Target, a HicB family antitoxin of a type II toxin-antitoxin system from Aerococcus sanguinicola: MKKLIYPCLIREEDNVYYAEFPDFESCFTDGETFDEAVANAKDLLEGILVVYAKQGKDFPVASRVHGSEEARMVLLEGNLD

Starting binder, a nanobody: QVQLVESGGGSVQPGGSLRLSCVVSGYTSSVRAMGWFRQVPGKGLEWVSGIFLRSGGTYYADSVKGRFTISQDNAKNTVYLQMNSLKPEDTAMYYCAATRKNWVTPLLYDYWGKGTQVTVSS

Predicted complex (target, then binder):
Amino acid sequence: MKKLIYPCLIREEDNVYYAEFPDFESCFTDGETFDEAVANAKDLLEGILVVYAKQGKDFPVASRVHGSEEARMVLLEGNLD
Amino acid sequence: QVQLVESGGGSVQPGGSLRLSCVVSGYTSSVRAMGWFRQVPGKGLEWVSGIFLRSGGTYYADSVKGRFTISQDNAKNTVYLQMNSLKPEDTAMYYCAATRKNWVTPLLYDYWGKGTQVTVSS
């Protein structure tokens, strides 16, 4: 049972929190609060992982990314169970 | 219930411009994000651009950044793709897609249009 943990970068712009995953091309969500963006990002991650599993694709190796003044980093775990 | 109809395709010379439209009808209040995809015959779908309808956030594939602009007109339930500086490699069938989820991704769209052809040739 491998842990499926990926970094998520969250930035605020004009009172919207935008989230993206560096390890998955062009995968973005947002929220009106930081906590909402995190919850939506976890939902998105689990959706992506289901699609990868159905397509027989290998899950990417998680990148090492760091937060910045413009974007906070949060580690998110996706569960396939 | 949700229907997407693309228009604005056609033939242009390299360097030309076209504006694609995607009109959303049906249960439109459930749609949270939209995107444009394209397909060259014999190849898979390529994500081009996406927009969050509430926040207005926009995203582009590297191959079109600086040349294409996605936008919306809330009053008309319409999303546009303004395509400038067109190249022969932009020739493809262009599809509009929509999702009820609050995300922009190449993988997870609920509704698709039937496409509009764009041809860029000398």

The site combines a helical face (Asp43, Leu44, Gly47, Ile48, Val51) with strand residues (Val16, Tyr18, Phe28, Thr29, Asp30) and nearby loops (Glu25, Ser26, Cys27, Glu32). The nanobody's CDR2 lies over the strands, while CDR3 reaches both strand and helix. Its residues are numbered sequentially, not by an antibody scheme, and every mutation is in the binder. All structures and binding outcomes here are computed predictions, not measurements.

Problem. Binder Gly57 grazes target Tyr18, and binder Tyr59 rests on target Phe28. What does G57D + Y59F do?

Solution. Predicted affinity decreases, and the starting design remains the running best. No reliable pose emerges, so there are no new contacts to read, and this round cannot separate the two mutations.

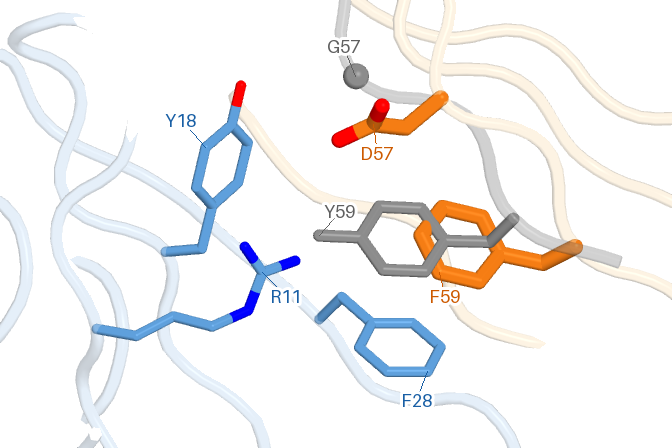
G57D + Y59F near target Arg11, Tyr18 and Phe28, with old side chains gray, new ones orange and target residues blue. Throughout, dashed lines are the polar contacts of just the one model drawn; some don't hold up in repeat predictions, and the text doesn't count them.

Problem. Binder Phe52 covers target Phe28, Thr29 and Asp30, while binder Trp103 lies against target Asp43 and Leu44. How does F52H + W103I fare?

Solution. It ranks about the same and is not kept. His52 hydrogen-bonds to Asp30 but leaves Phe28 and Thr29, and Ile103 keeps both of the tryptophan's partners. Binder Trp47 and Tyr59 gain contacts, while binder Lys101 loses its salt bridge to Asp43 and binder Asn102 its hydrogen bonds to Asp30. Gains and losses may cancel.

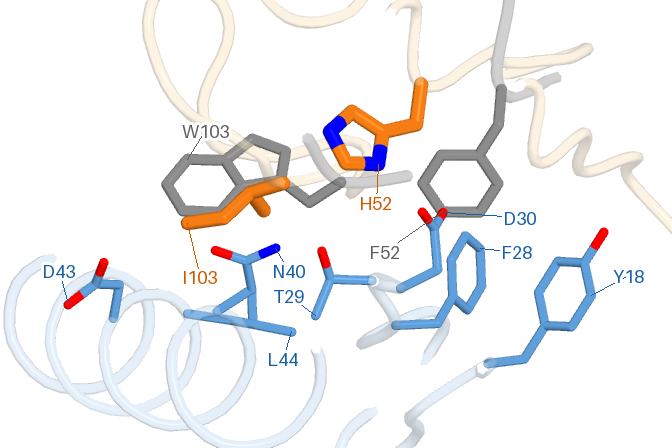
F52H + W103I with target Phe28, Thr29, Asp30, Asp43 and Leu44.

Problem. In CDR3, Pro106 touches target Ser26, and Leu108 meets target Gly47 and Val51. What follows from P106K + L108M?

Solution. The modelled interaction gets stronger, making this the running best. Lys106 adds a salt bridge to target Glu25, while Met108 and binder Leu107 both reach target Ile48. Either the charge pair or fuller coverage of the nonpolar helix face could be responsible.

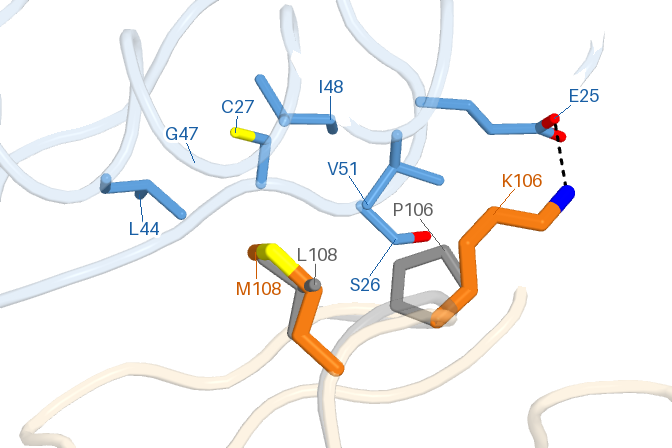
P106K + L108M with target Glu25, Ser26, Gly47, Ile48 and Val51.

Problem. Binder Trp103 leans on target Asp43 and Leu44. What happens with W103S alone?

Solution. The mutation is strongly disfavored by the calculation, which finds no convincing pose. Serine is probably too small and polar to cover Leu44 as tryptophan or isoleucine can.

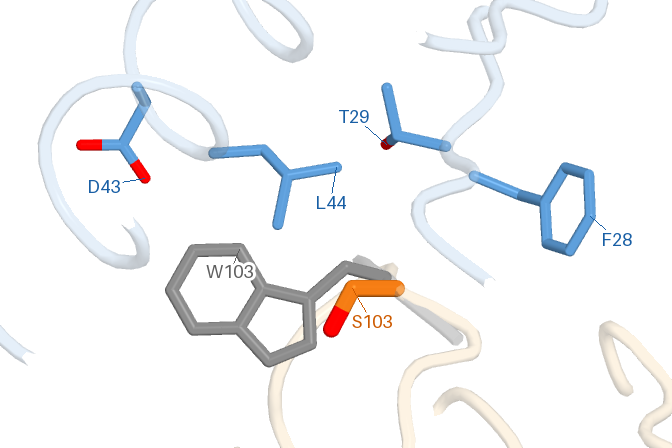
W103S beside target Asp43 and Leu44.

Problem. With binder Gly57 just brushing target Tyr18, and Trp103 still on target Asp43 and Leu44, how does G57Y + W103Y compare?

Solution. It ranks far worse, with no dependable placement of the binder. A ring may not fit at 57, or tyrosine may suit 103 poorly; the pair leaves this open.

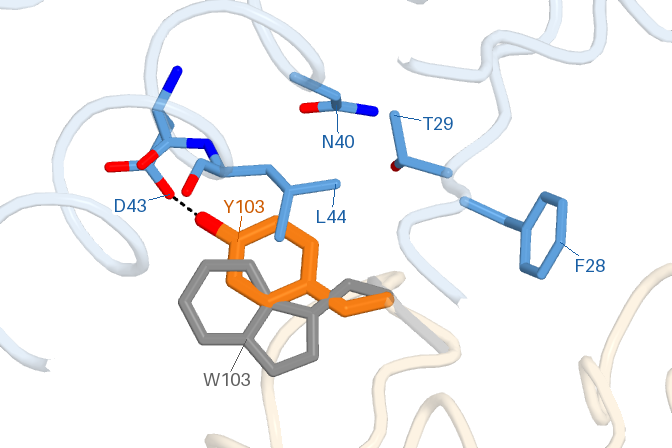
W103Y beside target Asp43 and Leu44.

Problem. Binder Arg54 forms salt bridges with target Glu32 and Glu36. What is the effect of R54Y?

Solution. Predicted affinity decreases, so arginine stays. Tyr54 makes no lasting contact with the target, likely because this acidic patch suits a long, positive side chain better than a neutral ring.

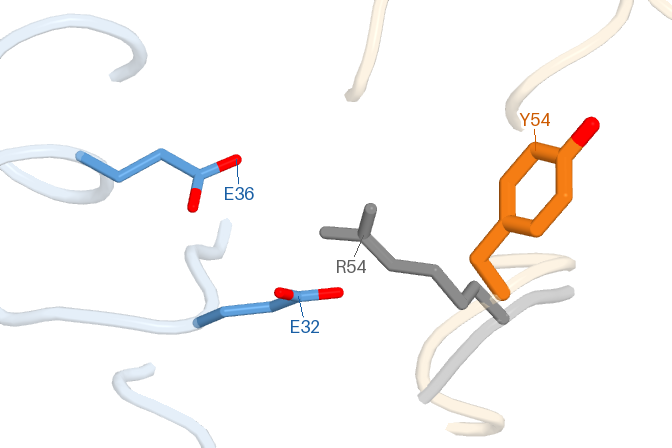
R54Y near target Glu32 and Glu36.

Problem. Binder Val104 packs against target Phe28, and their backbones share a hydrogen bond. Does V104I change anything?

Solution. It is computed to be favorable and joins the running best. Ile104 keeps both interactions, and binder Arg54 gains a salt bridge to target Asp30. Isoleucine is beta-branched like valine, so it plausibly preserves the backbone geometry while offering the ring more nonpolar surface.

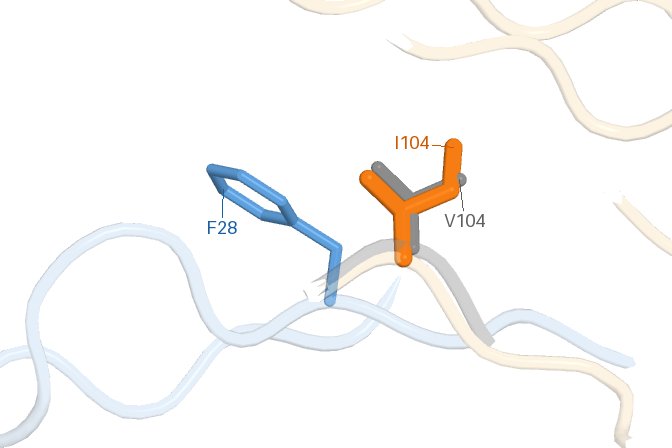
V104I against target Phe28.

Problem. Binder Phe52 spans target Phe28, Thr29 and Asp30. How does F52L perform?

Solution. The modelled interaction gets weaker, and phenylalanine is retained. Leu52 still touches Thr29 and Asp30 but loses Phe28, suggesting that it cannot replace the reach of a broad, flat ring.

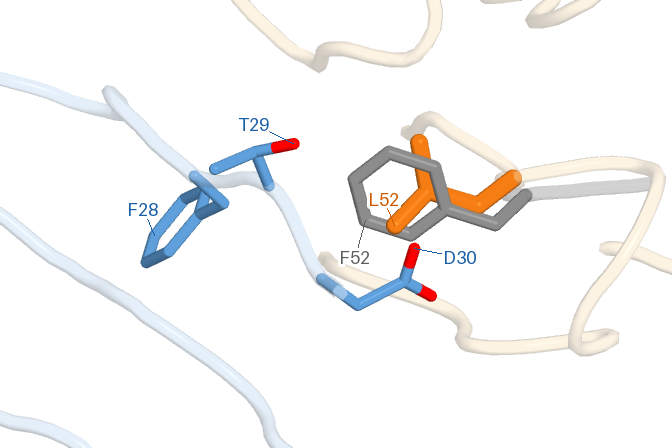
F52L with target Phe28, Thr29 and Asp30.

Problem. Binder Gly57 makes only glancing contact with target Tyr18. What does G57S bring?

Solution. Predicted affinity falls sharply. Ser57 touches Tyr18 and hydrogen-bonds to it, but binder Arg54 loses its bridge to Asp30. Every design that replaces this glycine ranks lower, so CDR2 may need its small size or backbone freedom more than another hydrogen bond.

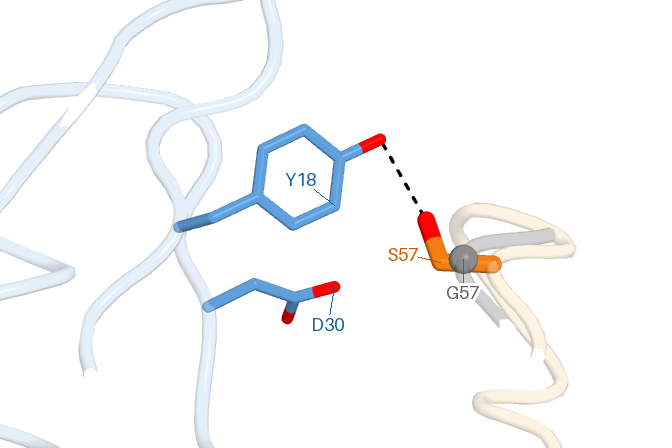
G57S near target Tyr18 and Asp30.

Problem. Binder Lys106 touches target Ser26 and pairs with target Glu25. What comes of the reversion K106P?

Solution. The ranking is essentially unchanged, and the running best keeps lysine. Pro106 contacts only Ser26, binder Thr105 picks up target Cys27, and the Arg54 bridge to Asp30 disappears. The Glu25 salt bridge seems dispensable, which points to L108M as the likelier source of the earlier gain.

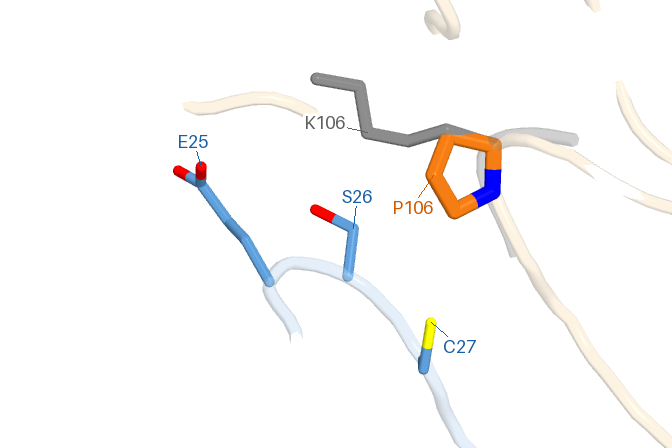
K106P with target Glu25, Ser26 and Cys27.

Problem. Binder Phe52 sits on target Phe28, Thr29 and Asp30, and binder Lys106 bridges to target Glu25. Where does F52Y + K106E rank?

Solution. It ranks far worse and yields no trustworthy pose. Glu106 could repel Glu25, and the added hydroxyl at 52 could crowd the strand, but neither effect is isolated.

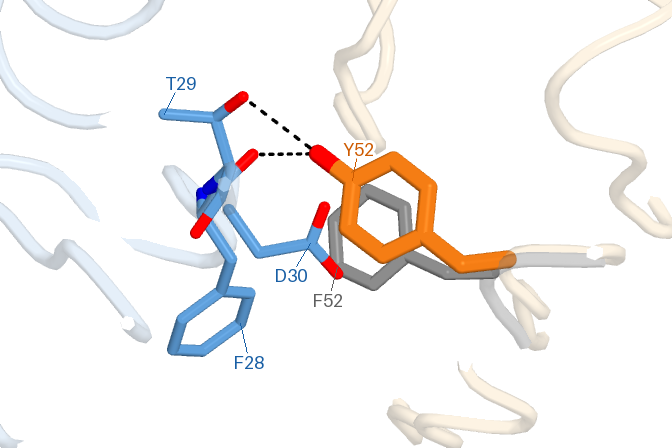
F52Y with target Phe28, Thr29 and Asp30.

Problem. Binder Met108 covers target Gly47, Ile48 and Val51, and Phe52 has its usual strand partners. What about F52L + M108L?

Solution. The pair is computed to be unfavorable and is dropped. Leu108 keeps the same helix contacts and binder Thr105 gains Ile48, but Leu52 again misses Phe28. Since F52L alone also ranks worse, this says little about position 108.

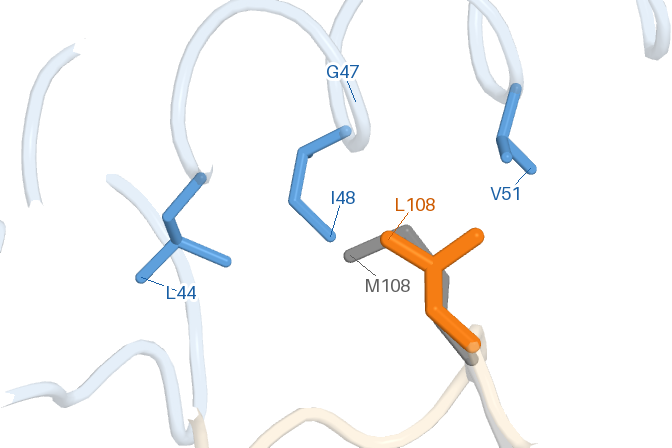
M108L with target Gly47, Ile48 and Val51.

Problem. Binder Lys106 contacts target Glu25 and Ser26, and binder Leu107 lies on target Ile48 and Val51. What does K106P + L107Y do?

Solution. Predicted affinity increases, and both mutations enter the running best. Pro106 keeps Ser26, Tyr107 keeps only Val51, and binder Thr105 meets target Cys27. K106P alone was neutral, so the tyrosine probably supplies the gain, although its contacts do not show how.

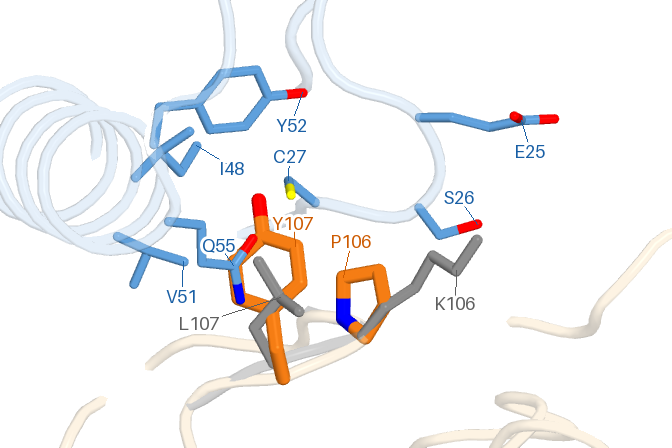
K106P + L107Y with target Glu25, Ser26, Cys27, Ile48 and Val51.

Problem. Binder Phe52 still packs across target Phe28, Thr29 and Asp30. How does the calculation treat F52N?

Solution. It is strongly disfavored. Asn52 hydrogen-bonds to Asp30 but gives up Phe28 and Thr29, and binder Asn102 loses its bonds to Asp30, despite new contacts from binder Trp47 and Tyr59. His52 showed much the same pattern, alongside W103I, without a penalty. The contacts do not explain the difference, though histidine does retain a ring.

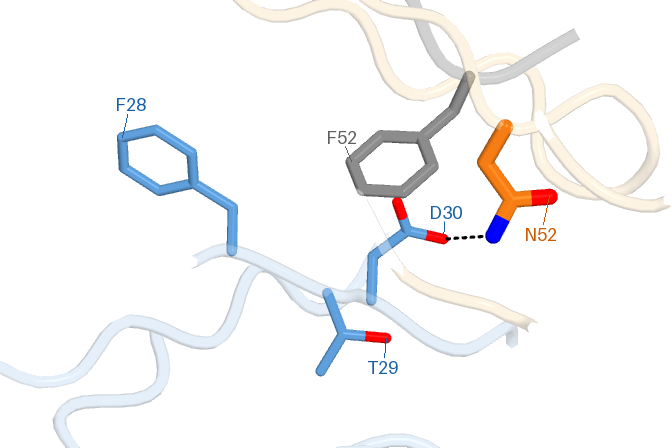
F52N with target Phe28, Thr29 and Asp30.

Problem. Binder Tyr107 rests on target Val51. What is the result of Y107E?

Solution. The modelled interaction gets much weaker. Glu107 still touches Val51, while binder Thr105 loses Cys27. A carboxylate is probably a poor cover for a nonpolar patch that accepts leucine or tyrosine.

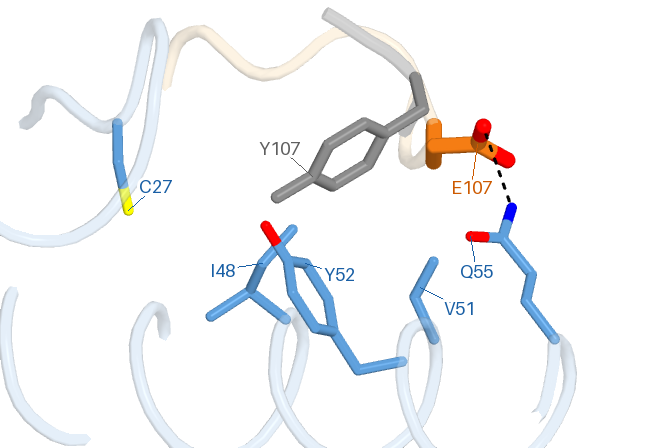
Y107E near target Cys27, Ile48, Val51 and Tyr52.

Problem. Binder Phe52 contacts target Phe28, Thr29 and Asp30, and the running best now carries Pro106 and Tyr107. How does F52L fare in this setting?

Solution. It ranks worse here too. Leu52 lacks the Phe28 contact, and binder Thr105 leaves Cys27. Binder Tyr107 newly touches target Tyr52 and hydrogen-bonds to target Lys57, apparently without making up for the missing ring.

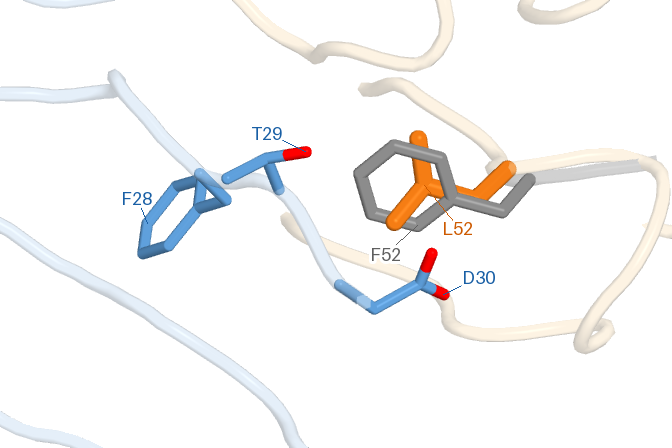
F52L beside target Phe28, Thr29 and Asp30.

Problem. Binder Tyr59 lies against target Phe28. What does Y59F do by itself?

Solution. It is favored by the calculation and becomes the running best. Phe59 touches target Tyr18 as well as Phe28, binder Phe52 also reaches Tyr18, and binder Trp47 gains Phe28. Removing the hydroxyl seems to let these rings cluster more closely. This makes G57D the likelier cause of the first round's loss, though the background differs.

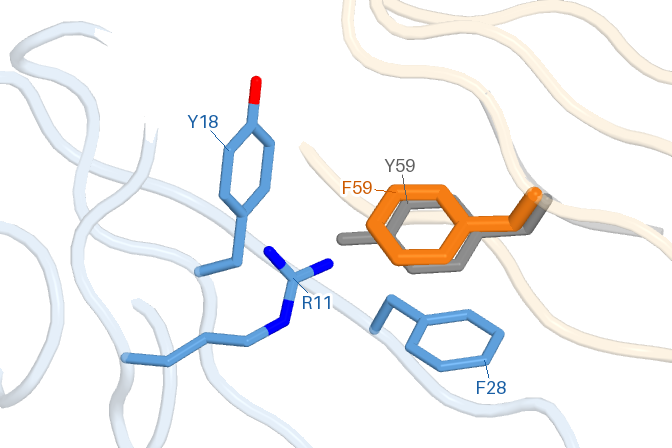
Y59F with target Arg11, Tyr18 and Phe28.

Problem. Binder Tyr107 touches target Val51, and binder Met108 spans target Gly47, Ile48 and Val51. What does Y107E + M108L give?

Solution. Predicted affinity decreases greatly, and neither mutation is kept. Glu107 stays on Val51 and forms a salt bridge with target Lys57, Leu108 retains only Gly47, and binder Thr105 trades Cys27 for Leu44. Y107E alone was similarly costly, so the new charge pair seems a poor substitute for nonpolar packing.

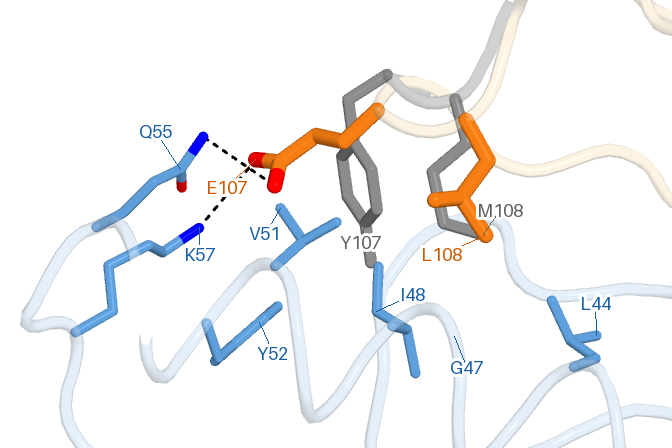
Y107E + M108L with target Gly47, Ile48, Val51 and Lys57.

The overall best design carries Y59F + V104I + L107Y + L108M, with proline restored at 106. It ranks far better than the start, and its interface is predicted with confidence.

Final sequence: QVQLVESGGGSVQPGGSLRLSCVVSGYTSSVRAMGWFRQVPGKGLEWVSGIFLRSGGTFYADSVKGRFTISQDNAKNTVYLQMNSLKPEDTAMYYCAATRKNWITPYMYDYWGKGTQVTVSS

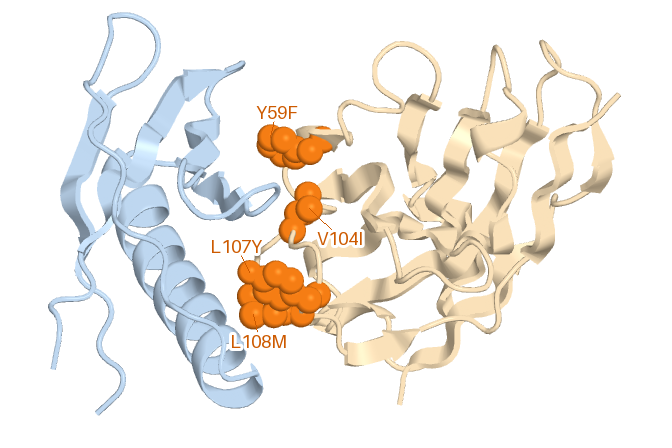
The final complex, with the target pale blue, the binder pale orange and side chains that differ from the start as orange spheres.

On the target's strands, the predictions favor a nonpolar, largely aromatic cover for Tyr18 and Phe28, supplied by binder Trp47, Phe52, Phe59 and Ile104, with the backbone of 104 bonded to Phe28. Polar contacts border this cluster: binder Ser55 and Asn102 hydrogen-bond to target Asp30, and binder Arg54 offers a positive charge to target Glu32. On the helix, the predictions favor a large hydrophobic residue at binder 103 over target Leu44, tyrosine at 107 over Val51, and probably methionine at 108 across Gly47, Ile48 and Val51. Position 106 accepts proline or lysine.

The calculation disfavors replacing binder Gly57, putting leucine or asparagine at 52, trading Arg54 for tyrosine, shrinking 103 to serine, and placing glutamate at 107. In these models, an added hydrogen bond or salt bridge is seldom worth the loss of nonpolar packing.